User: The target is a KaiC-like domain-containing protein from a Desulfurococcaceae archaeon.

Target sequence: MRVISDLRELMEVVYGRDVVLVVISRTGVPEARVLQKTLRRIEEKSRGLVTTVMFLSEELKNDTVTISLFFKGVEVVRQDGIFGNEKKDYEALKWTISSVLNSRGVETPF

Starting nanobody: QVQLVESGGGLVQAGGSLRLSCAASGSISGVLVRGWYRQAPGKQRELVAAILSGGGTLYADSVKGRFTLSRDNAKNTVYLQMNSLKPEDTAVYYCNVLKGREYWGQGTQVTVSS

Backbone model:
Amino acid sequence: MRVISDLRELMEVVYGRDVVLVVISRTGVPEARVLQKTLRRIEEKSRGLVTTVMFLSEELKNDTVTISLFFKGVEVVRQDGIFGNEKKDYEALKWTISSVLNSRGVETPF
Amino acid sequence: QVQLVESGGGLVQAGGSLRLSCAASGSISGVLVRGWYRQAPGKQRELVAAILSGGGTLYADSVKGRFTLSRDNAKNTVYLQMNSLKPEDTAVYYCNVLKGREYWGQGTQVTVSS
């Protein structure tokens, strides 16, 4: 899991991998801290199928987090906010990722 | 496929305002970034402002407080409101969409006279 504050680096990750889970948040939002652990777990359990990245910027004017799944550079799922519980957030994201990837012919190791 | 058309550039005196428009054709769902770049003669193209997935906006330090991005989803259009313009804002402004690949408009000239 990478933490990025540069937009060009974010674009390079999203282009460079087939499956990217992106969290976009202002710096210091409590939900983003919860998601760091969740993202590490998703990347580990997916055995590298899902690349995870957190884009943090002080310049964003919104205190909610945005979670987006990109498949081949296109956002296929977007979710605003989280439950705020690592287990619930992990299970919800795992289910969503599996559902979307399976519908596109990609098997997940979850 | 996405096609982008910029409009709203022109000549303006320092301290003035302009509003650039970028109309997109084709589907823009699933876009990571919509934004504006600019390029002055002999310089590299630089980011001016961007809207990210989820609606968050970013601005270059040189334009913060003066430029504002907004969008009209019904018209598939992004706007760049440029206030308190300075001669150093003179450039060709390009709109950009990142959806699986980069899409660029043809550019619109903004010239700010002192």

Advisor: All the structures and binding outcomes here are computed predictions rather than measurements.

User: Numbering each chain sequentially, what happens with asparagine in place of the nanobody's Gly56, in CDR2?

Advisor: It is predicted to boost binding greatly. Glycine only grazes the target's Leu60, whereas asparagine rests against its Ile24 and hydrogen-bonds to its Thr66. The backbone of binder Gly54 also gains a bond to target Arg78. A small polar side chain probably helps anchor the loop, and this candidate becomes the current lead.

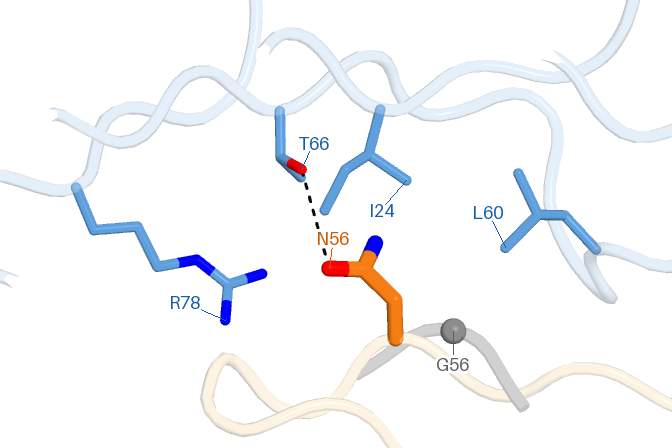
Asparagine (orange) in place of Gly56 (gray), with target Ile24, Leu60, Thr66 and Arg78 in blue. In every panel, a dashed line is a polar contact in that particular model; the text goes by what most predictions agree on, which may be fewer bonds.

User: What about leucine in place of Val33, in CDR1?

Advisor: That change is predicted to diminish binding, so valine stays. Both residues touch the target's Leu7, but the longer leucine may displace its neighbours: binder Leu32 loses target Tyr15, and Asn56 loses target Ile24, though other contacts form.

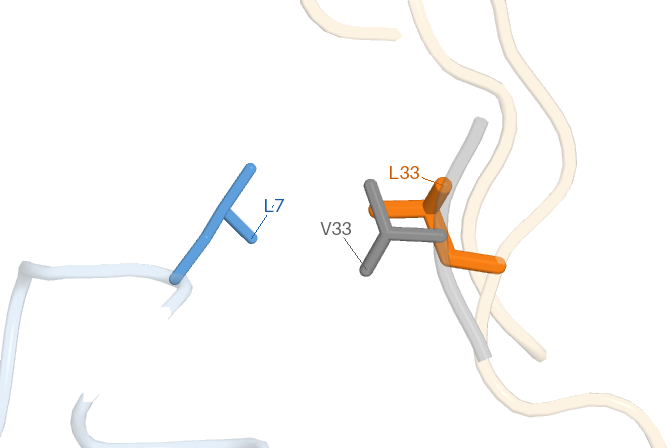
Leucine in place of Val33, beside target Leu7.

User: And glutamine in place of Glu102, in CDR3?

Advisor: This candidate is expected to be a much weaker binder. Glutamate forms a salt bridge with the target's Arg8, while neutral glutamine lies against its Met11 instead. Several CDR2 hydrogen bonds also vanish, suggesting that the charge pair steadies the wider interface.

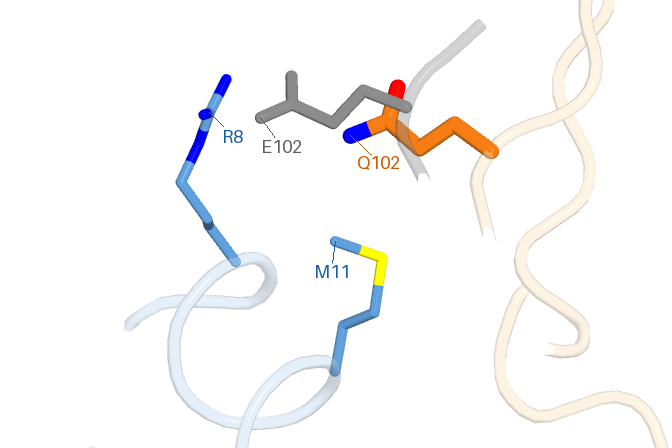
Glutamine in place of Glu102, near target Arg8 and Met11.

User: How about proline in place of Leu58 in CDR2, with glycine in place of Lys99 in CDR3?

Advisor: Together they are predicted to be very damaging. Leu58 nestles among the target's Leu7, Phe55, Glu59 and Leu60, while Lys99 only brushes its Met11 and Tyr15. No reliable complex emerges. Lost leucine packing is a plausible cause, but the changes are not separated.

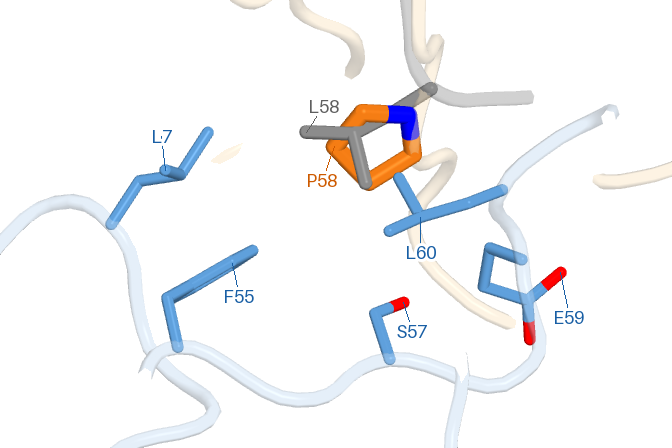
Proline in place of Leu58, near target Leu7, Phe55, Glu59 and Leu60.

User: What does serine in place of Leu32 do in CDR1?

Advisor: It is predicted to impair binding severely. Leucine fills a hydrophobic patch formed by the target's Leu10, Met11, Val14, Tyr15 and Phe70. Serine is probably too small and polar for it, and the binder's placement becomes uncertain.

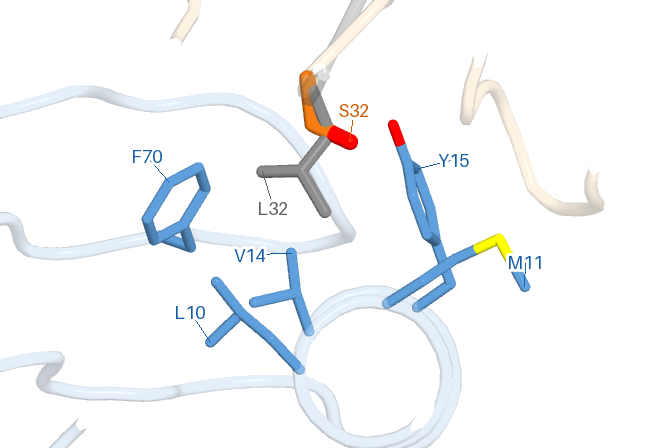
Serine in place of Leu32, overlaid on the earlier pose by target Leu10, Met11, Val14, Tyr15 and Phe70.

User: Suppose CDR2 takes lysine in place of Ser53 and aspartate in place of Thr57?

Advisor: A much weaker binder is expected. Ser53 lightly touches the target's Phe70 and Glu75, and Thr57 shares a backbone hydrogen bond with its Lys61. The candidate has no convincing docked position, and either new charge could be responsible.

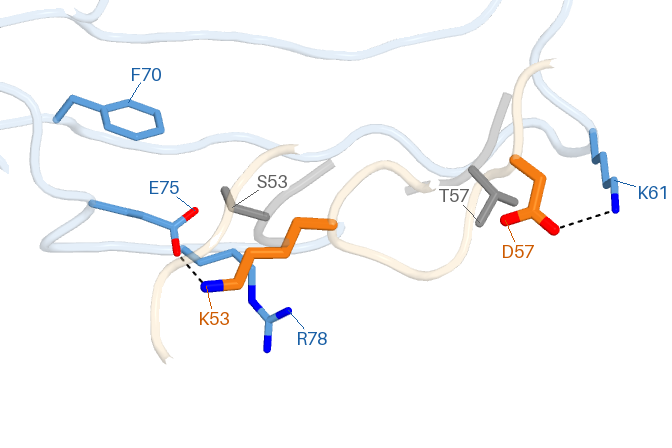
Lysine in place of Ser53 and aspartate in place of Thr57, near target Lys61, Phe70, Glu75 and Arg78.

User: What about glycine in place of Leu58, on its own?

Advisor: That is predicted to diminish binding sharply, leaving no dependable binding arrangement. Glycine removes the side chain that meets the target's Leu7, Phe55 and Leu60, and may loosen the backbone too. Here the loss can be traced to position 58 alone.

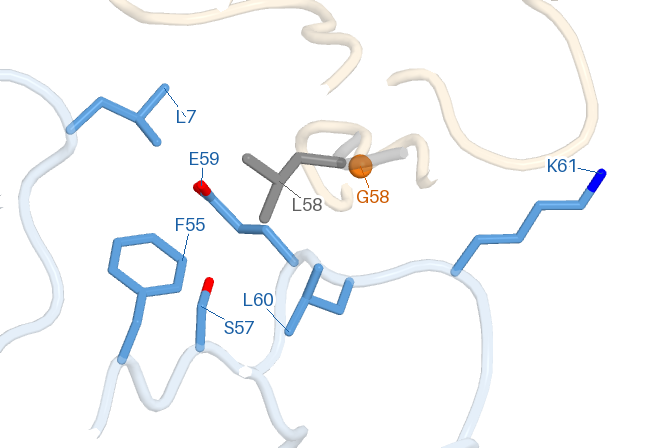
Glycine in place of Leu58, overlaid on the earlier pose by target Leu7, Phe55, Glu59 and Leu60.

User: And leucine in place of Gly100, in CDR3?

Advisor: The change is predicted to be highly damaging. Glycine hardly reaches the target's Met11 and Tyr15, and the candidate cannot be placed reliably. Those faint contacts do not explain the result; perhaps the loop needs a backbone shape that glycine allows.

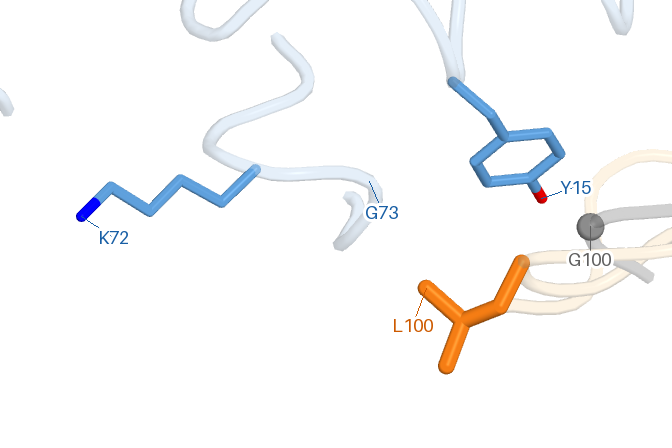
Leucine in place of Gly100, near target Tyr15, Lys72 and Gly73.

User: How does proline in place of Leu52 fare in CDR2?

Advisor: It is predicted to impair binding greatly. Leucine sits against the target's Ile24, but with proline the nanobody docks differently, and this position meets target Trp95. Proline's rigid ring may distort the start of the loop.

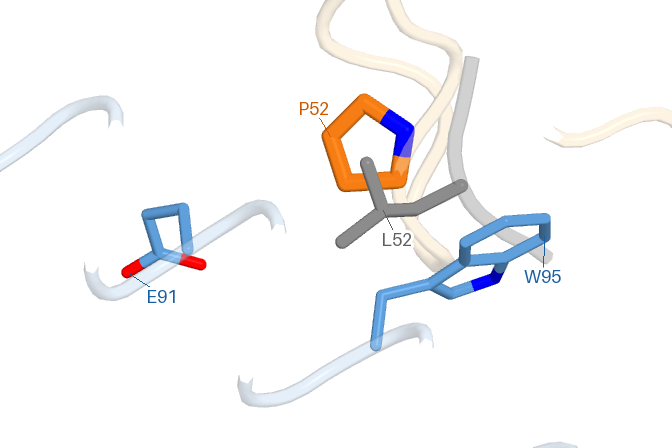
Proline in place of Leu52, in an overlay with target Glu91 and Trp95.

User: What about threonine in place of Ser53?

Advisor: This one is predicted to improve binding. Where serine just skims the surface, threonine leans on the target's Phe70 and hydrogen-bonds to its Glu75 and Arg78. The added methyl may hold the hydroxyl in a useful orientation. Binder Asn56 also shifts from target Thr66 toward target Asn62. This is now the current lead.

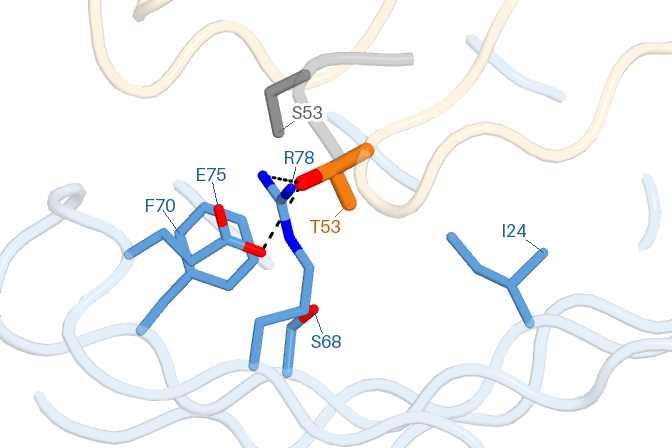
Threonine in place of Ser53, among target Phe70, Glu75 and Arg78.

User: And arginine in place of Lys99?

Advisor: A weaker binder is expected, so the current lead stands. Both positive side chains make only glancing contact with the target's Tyr15. Binder Thr53 slips off target Phe70, but the contacts offer little further explanation.

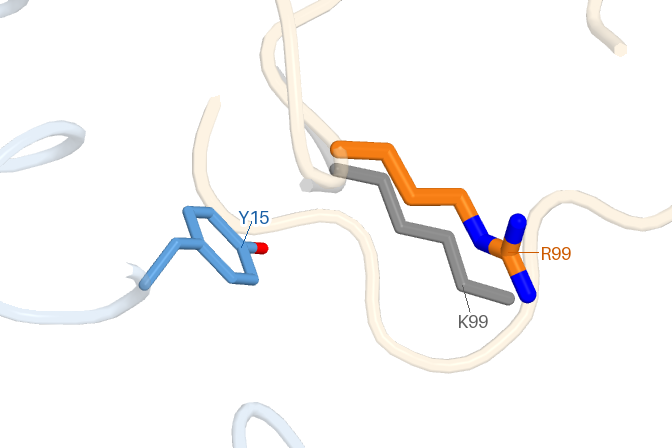
Arginine in place of Lys99, beside target Tyr15.

User: What happens with valine in place of Gly30 in CDR1 and valine in place of Leu98 in CDR3?

Advisor: The pair is predicted to diminish binding greatly. Position 30 trades a faint touch on the target's Tyr15 for one on its Glu75. Position 98 keeps target Met11 but exchanges Leu7 for Tyr15, and binder Val33 loses Leu7 too. Thinner coverage of Leu7 may matter, although binder Leu58 picks it up, and neither change can be singled out.

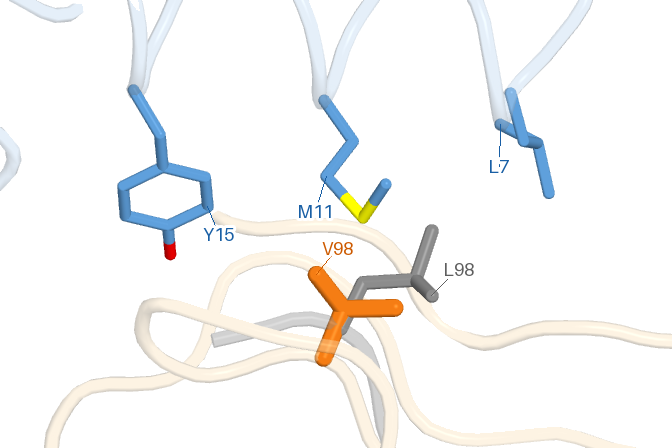
Valine in place of Leu98, near target Leu7, Met11 and Tyr15.

User: How about serine in place of Asn56, with asparagine in place of Glu102?

Advisor: They are predicted to be severely damaging, and no trustworthy complex results. In the current lead, Asn56 hydrogen-bonds to the target backbone at Asn62 and Thr64, while Glu102 pairs with target Arg8. Shortening one and neutralizing the other plausibly weakens both anchors.

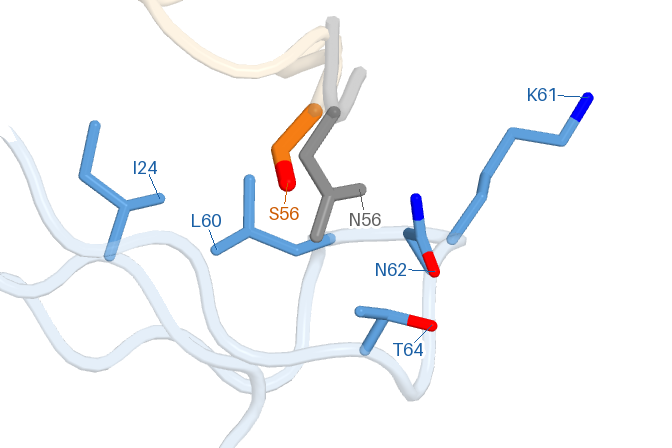
Serine in place of Asn56, near target Leu60, Asn62 and Thr64.

User: What about tryptophan in place of Asn56?

Advisor: It is expected to be a far weaker binder. Tryptophan spreads over the target's Ile24, Ser25, Leu60 and Asn62 to Thr66, hydrogen-bonding to Thr66. However, binder Thr57 and Tyr59 lose their backbone bonds to target Lys61 and Glu59. The bulky ring seems to pry CDR2 away despite touching more surface.

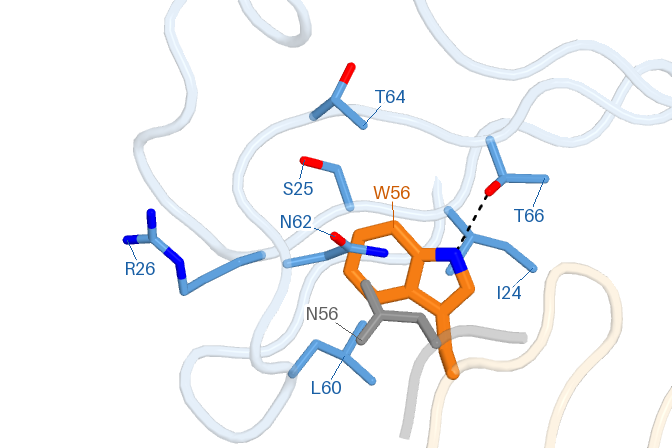
Tryptophan in place of Asn56, among target Ile24, Ser25, Leu60, Asn62, Thr64 and Thr66.

User: And valine in place of Leu32?

Advisor: This is predicted to impair binding heavily, with no settled position on the target. Valine is hydrophobic but shorter, and probably cannot span the target patch from Leu10 to Phe70. Taken with serine, it suggests that reach matters here.

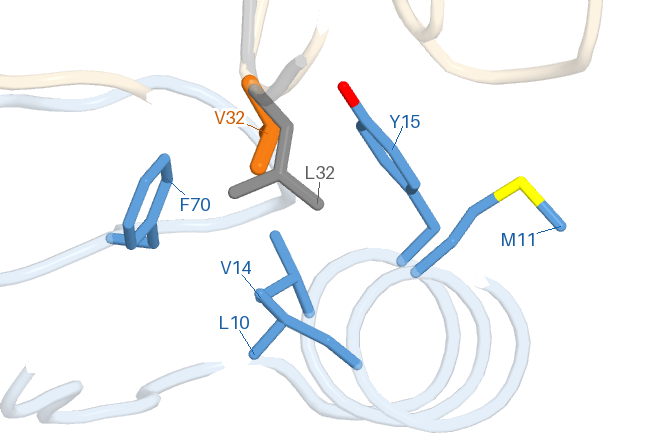
Valine in place of Leu32, near target Leu10, Met11, Val14, Tyr15 and Phe70.

User: What about phenylalanine in place of Leu98, together with arginine in place of Lys99?

Advisor: The combination is predicted to be advantageous and becomes the current lead. Leucine touches the target's Leu7 and Met11, whereas the aromatic ring covers its Met11, Val14 and Tyr15. Arginine now reaches target Val74, and binder Gly30 gains a backbone bond with target Glu75. Since arginine alone is unfavorable, phenylalanine probably drives the gain, though the two may cooperate.

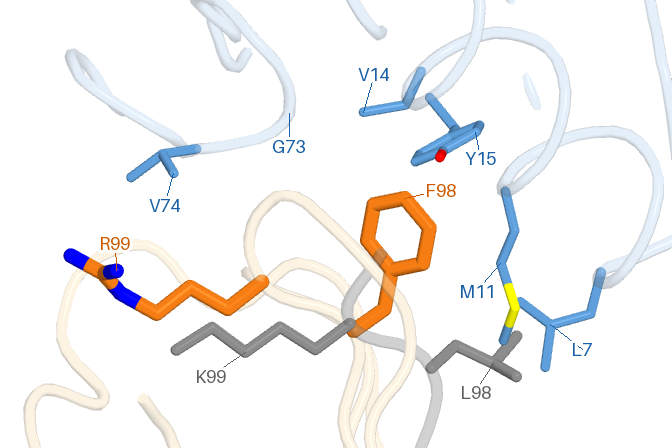
Phenylalanine in place of Leu98 and arginine in place of Lys99, near target Met11, Val14, Tyr15 and Val74.

User: What does methionine in place of Phe98 do?

Advisor: It is predicted to diminish binding markedly. Methionine keeps the target's Met11 and Tyr15 but loses its Val14. A flexible chain apparently covers this helix face less well than a broad, rigid ring.

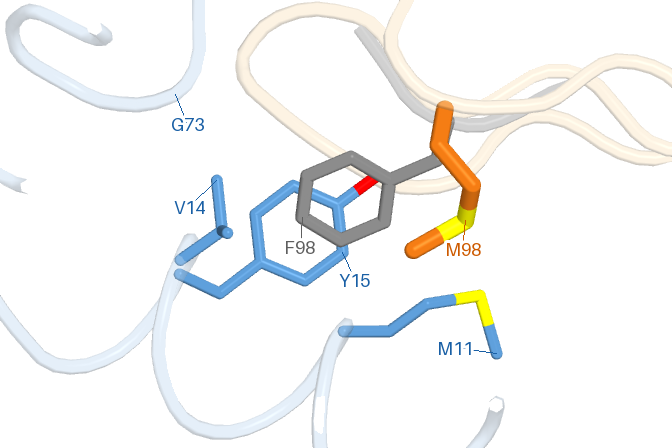
Methionine in place of Phe98, beside target Met11, Val14 and Tyr15.

User: And valine in place of Asn56?

Advisor: A much weaker binder is expected. Valine contacts the target's Ile24 and Leu60, but its side chain cannot make the hydrogen bonds that asparagine now forms to the target backbone at Lys61 and Asn62. Hydrophobic contact seems a poor substitute.

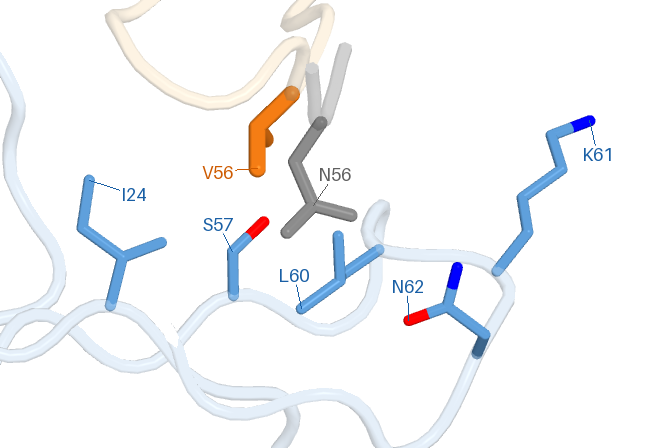
Valine in place of Asn56, near target Ile24, Leu60, Lys61 and Asn62.

User: How about threonine in place of Ser29 in CDR1, with arginine in place of Leu58?

Advisor: These changes are predicted to impair binding severely, and the docking becomes unreliable. Ser29 scarcely meets the target's Val74, while Leu58 lies against its Phe55, Glu59 and Leu60. A charge in that largely hydrophobic spot is the likelier cause, though it is not isolated.

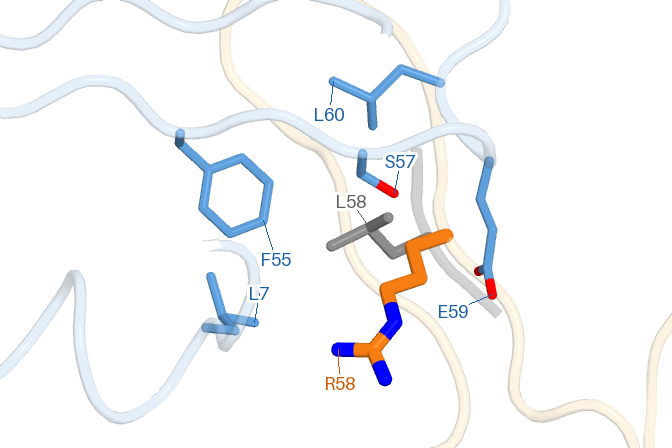
Arginine in place of Leu58, overlaid on the earlier pose by target Phe55, Glu59 and Leu60.

User: Which design comes out best overall?

Advisor: The current lead, which carries Thr53, Asn56, Phe98 and Arg99. It is expected to be a far stronger binder than the starting nanobody, and its interface is modelled with confidence.

Its sequence: QVQLVESGGGLVQAGGSLRLSCAASGSISGVLVRGWYRQAPGKQRELVAAILTGGNTLYADSVKGRFTLSRDNAKNTVYLQMNSLKPEDTAVYYCNVFRGREYWGQGTQVTVSS

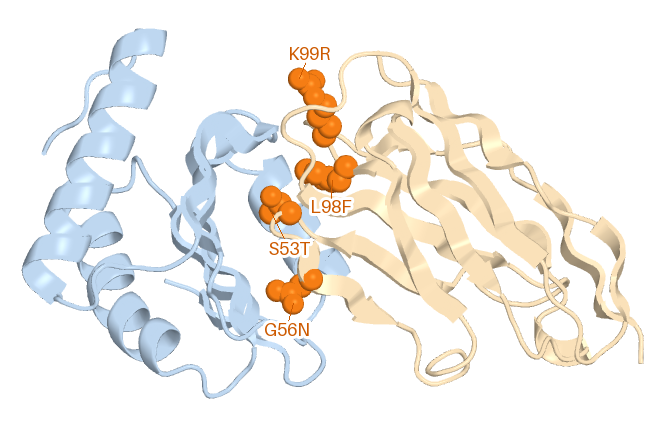
The whole complex, with the target pale blue, the binder pale orange and the changed side chains as orange spheres.

User: What does this target want from a binder?

Advisor: The predictions favor well-fitted hydrophobic side chains. Binder Leu32, Val33 and Phe98 cover the target helix from Leu7 to Tyr15, while binder Leu52 and Leu58 cover target Ile24, Phe55 and Leu60.

Around these, they favor precise polar partners: Thr53 for the target's Glu75 and Arg78, Asn56 for its backbone at Lys61 and Asn62, and negatively charged Glu102 for its Arg8. Arg99 is favored only alongside Phe98.

They argue against smaller residues at binder positions 32 and 58, leucine at 33 or 100, proline at 52, bulky or nonpolar residues at 56, methionine at 98 and removing the charge at 102.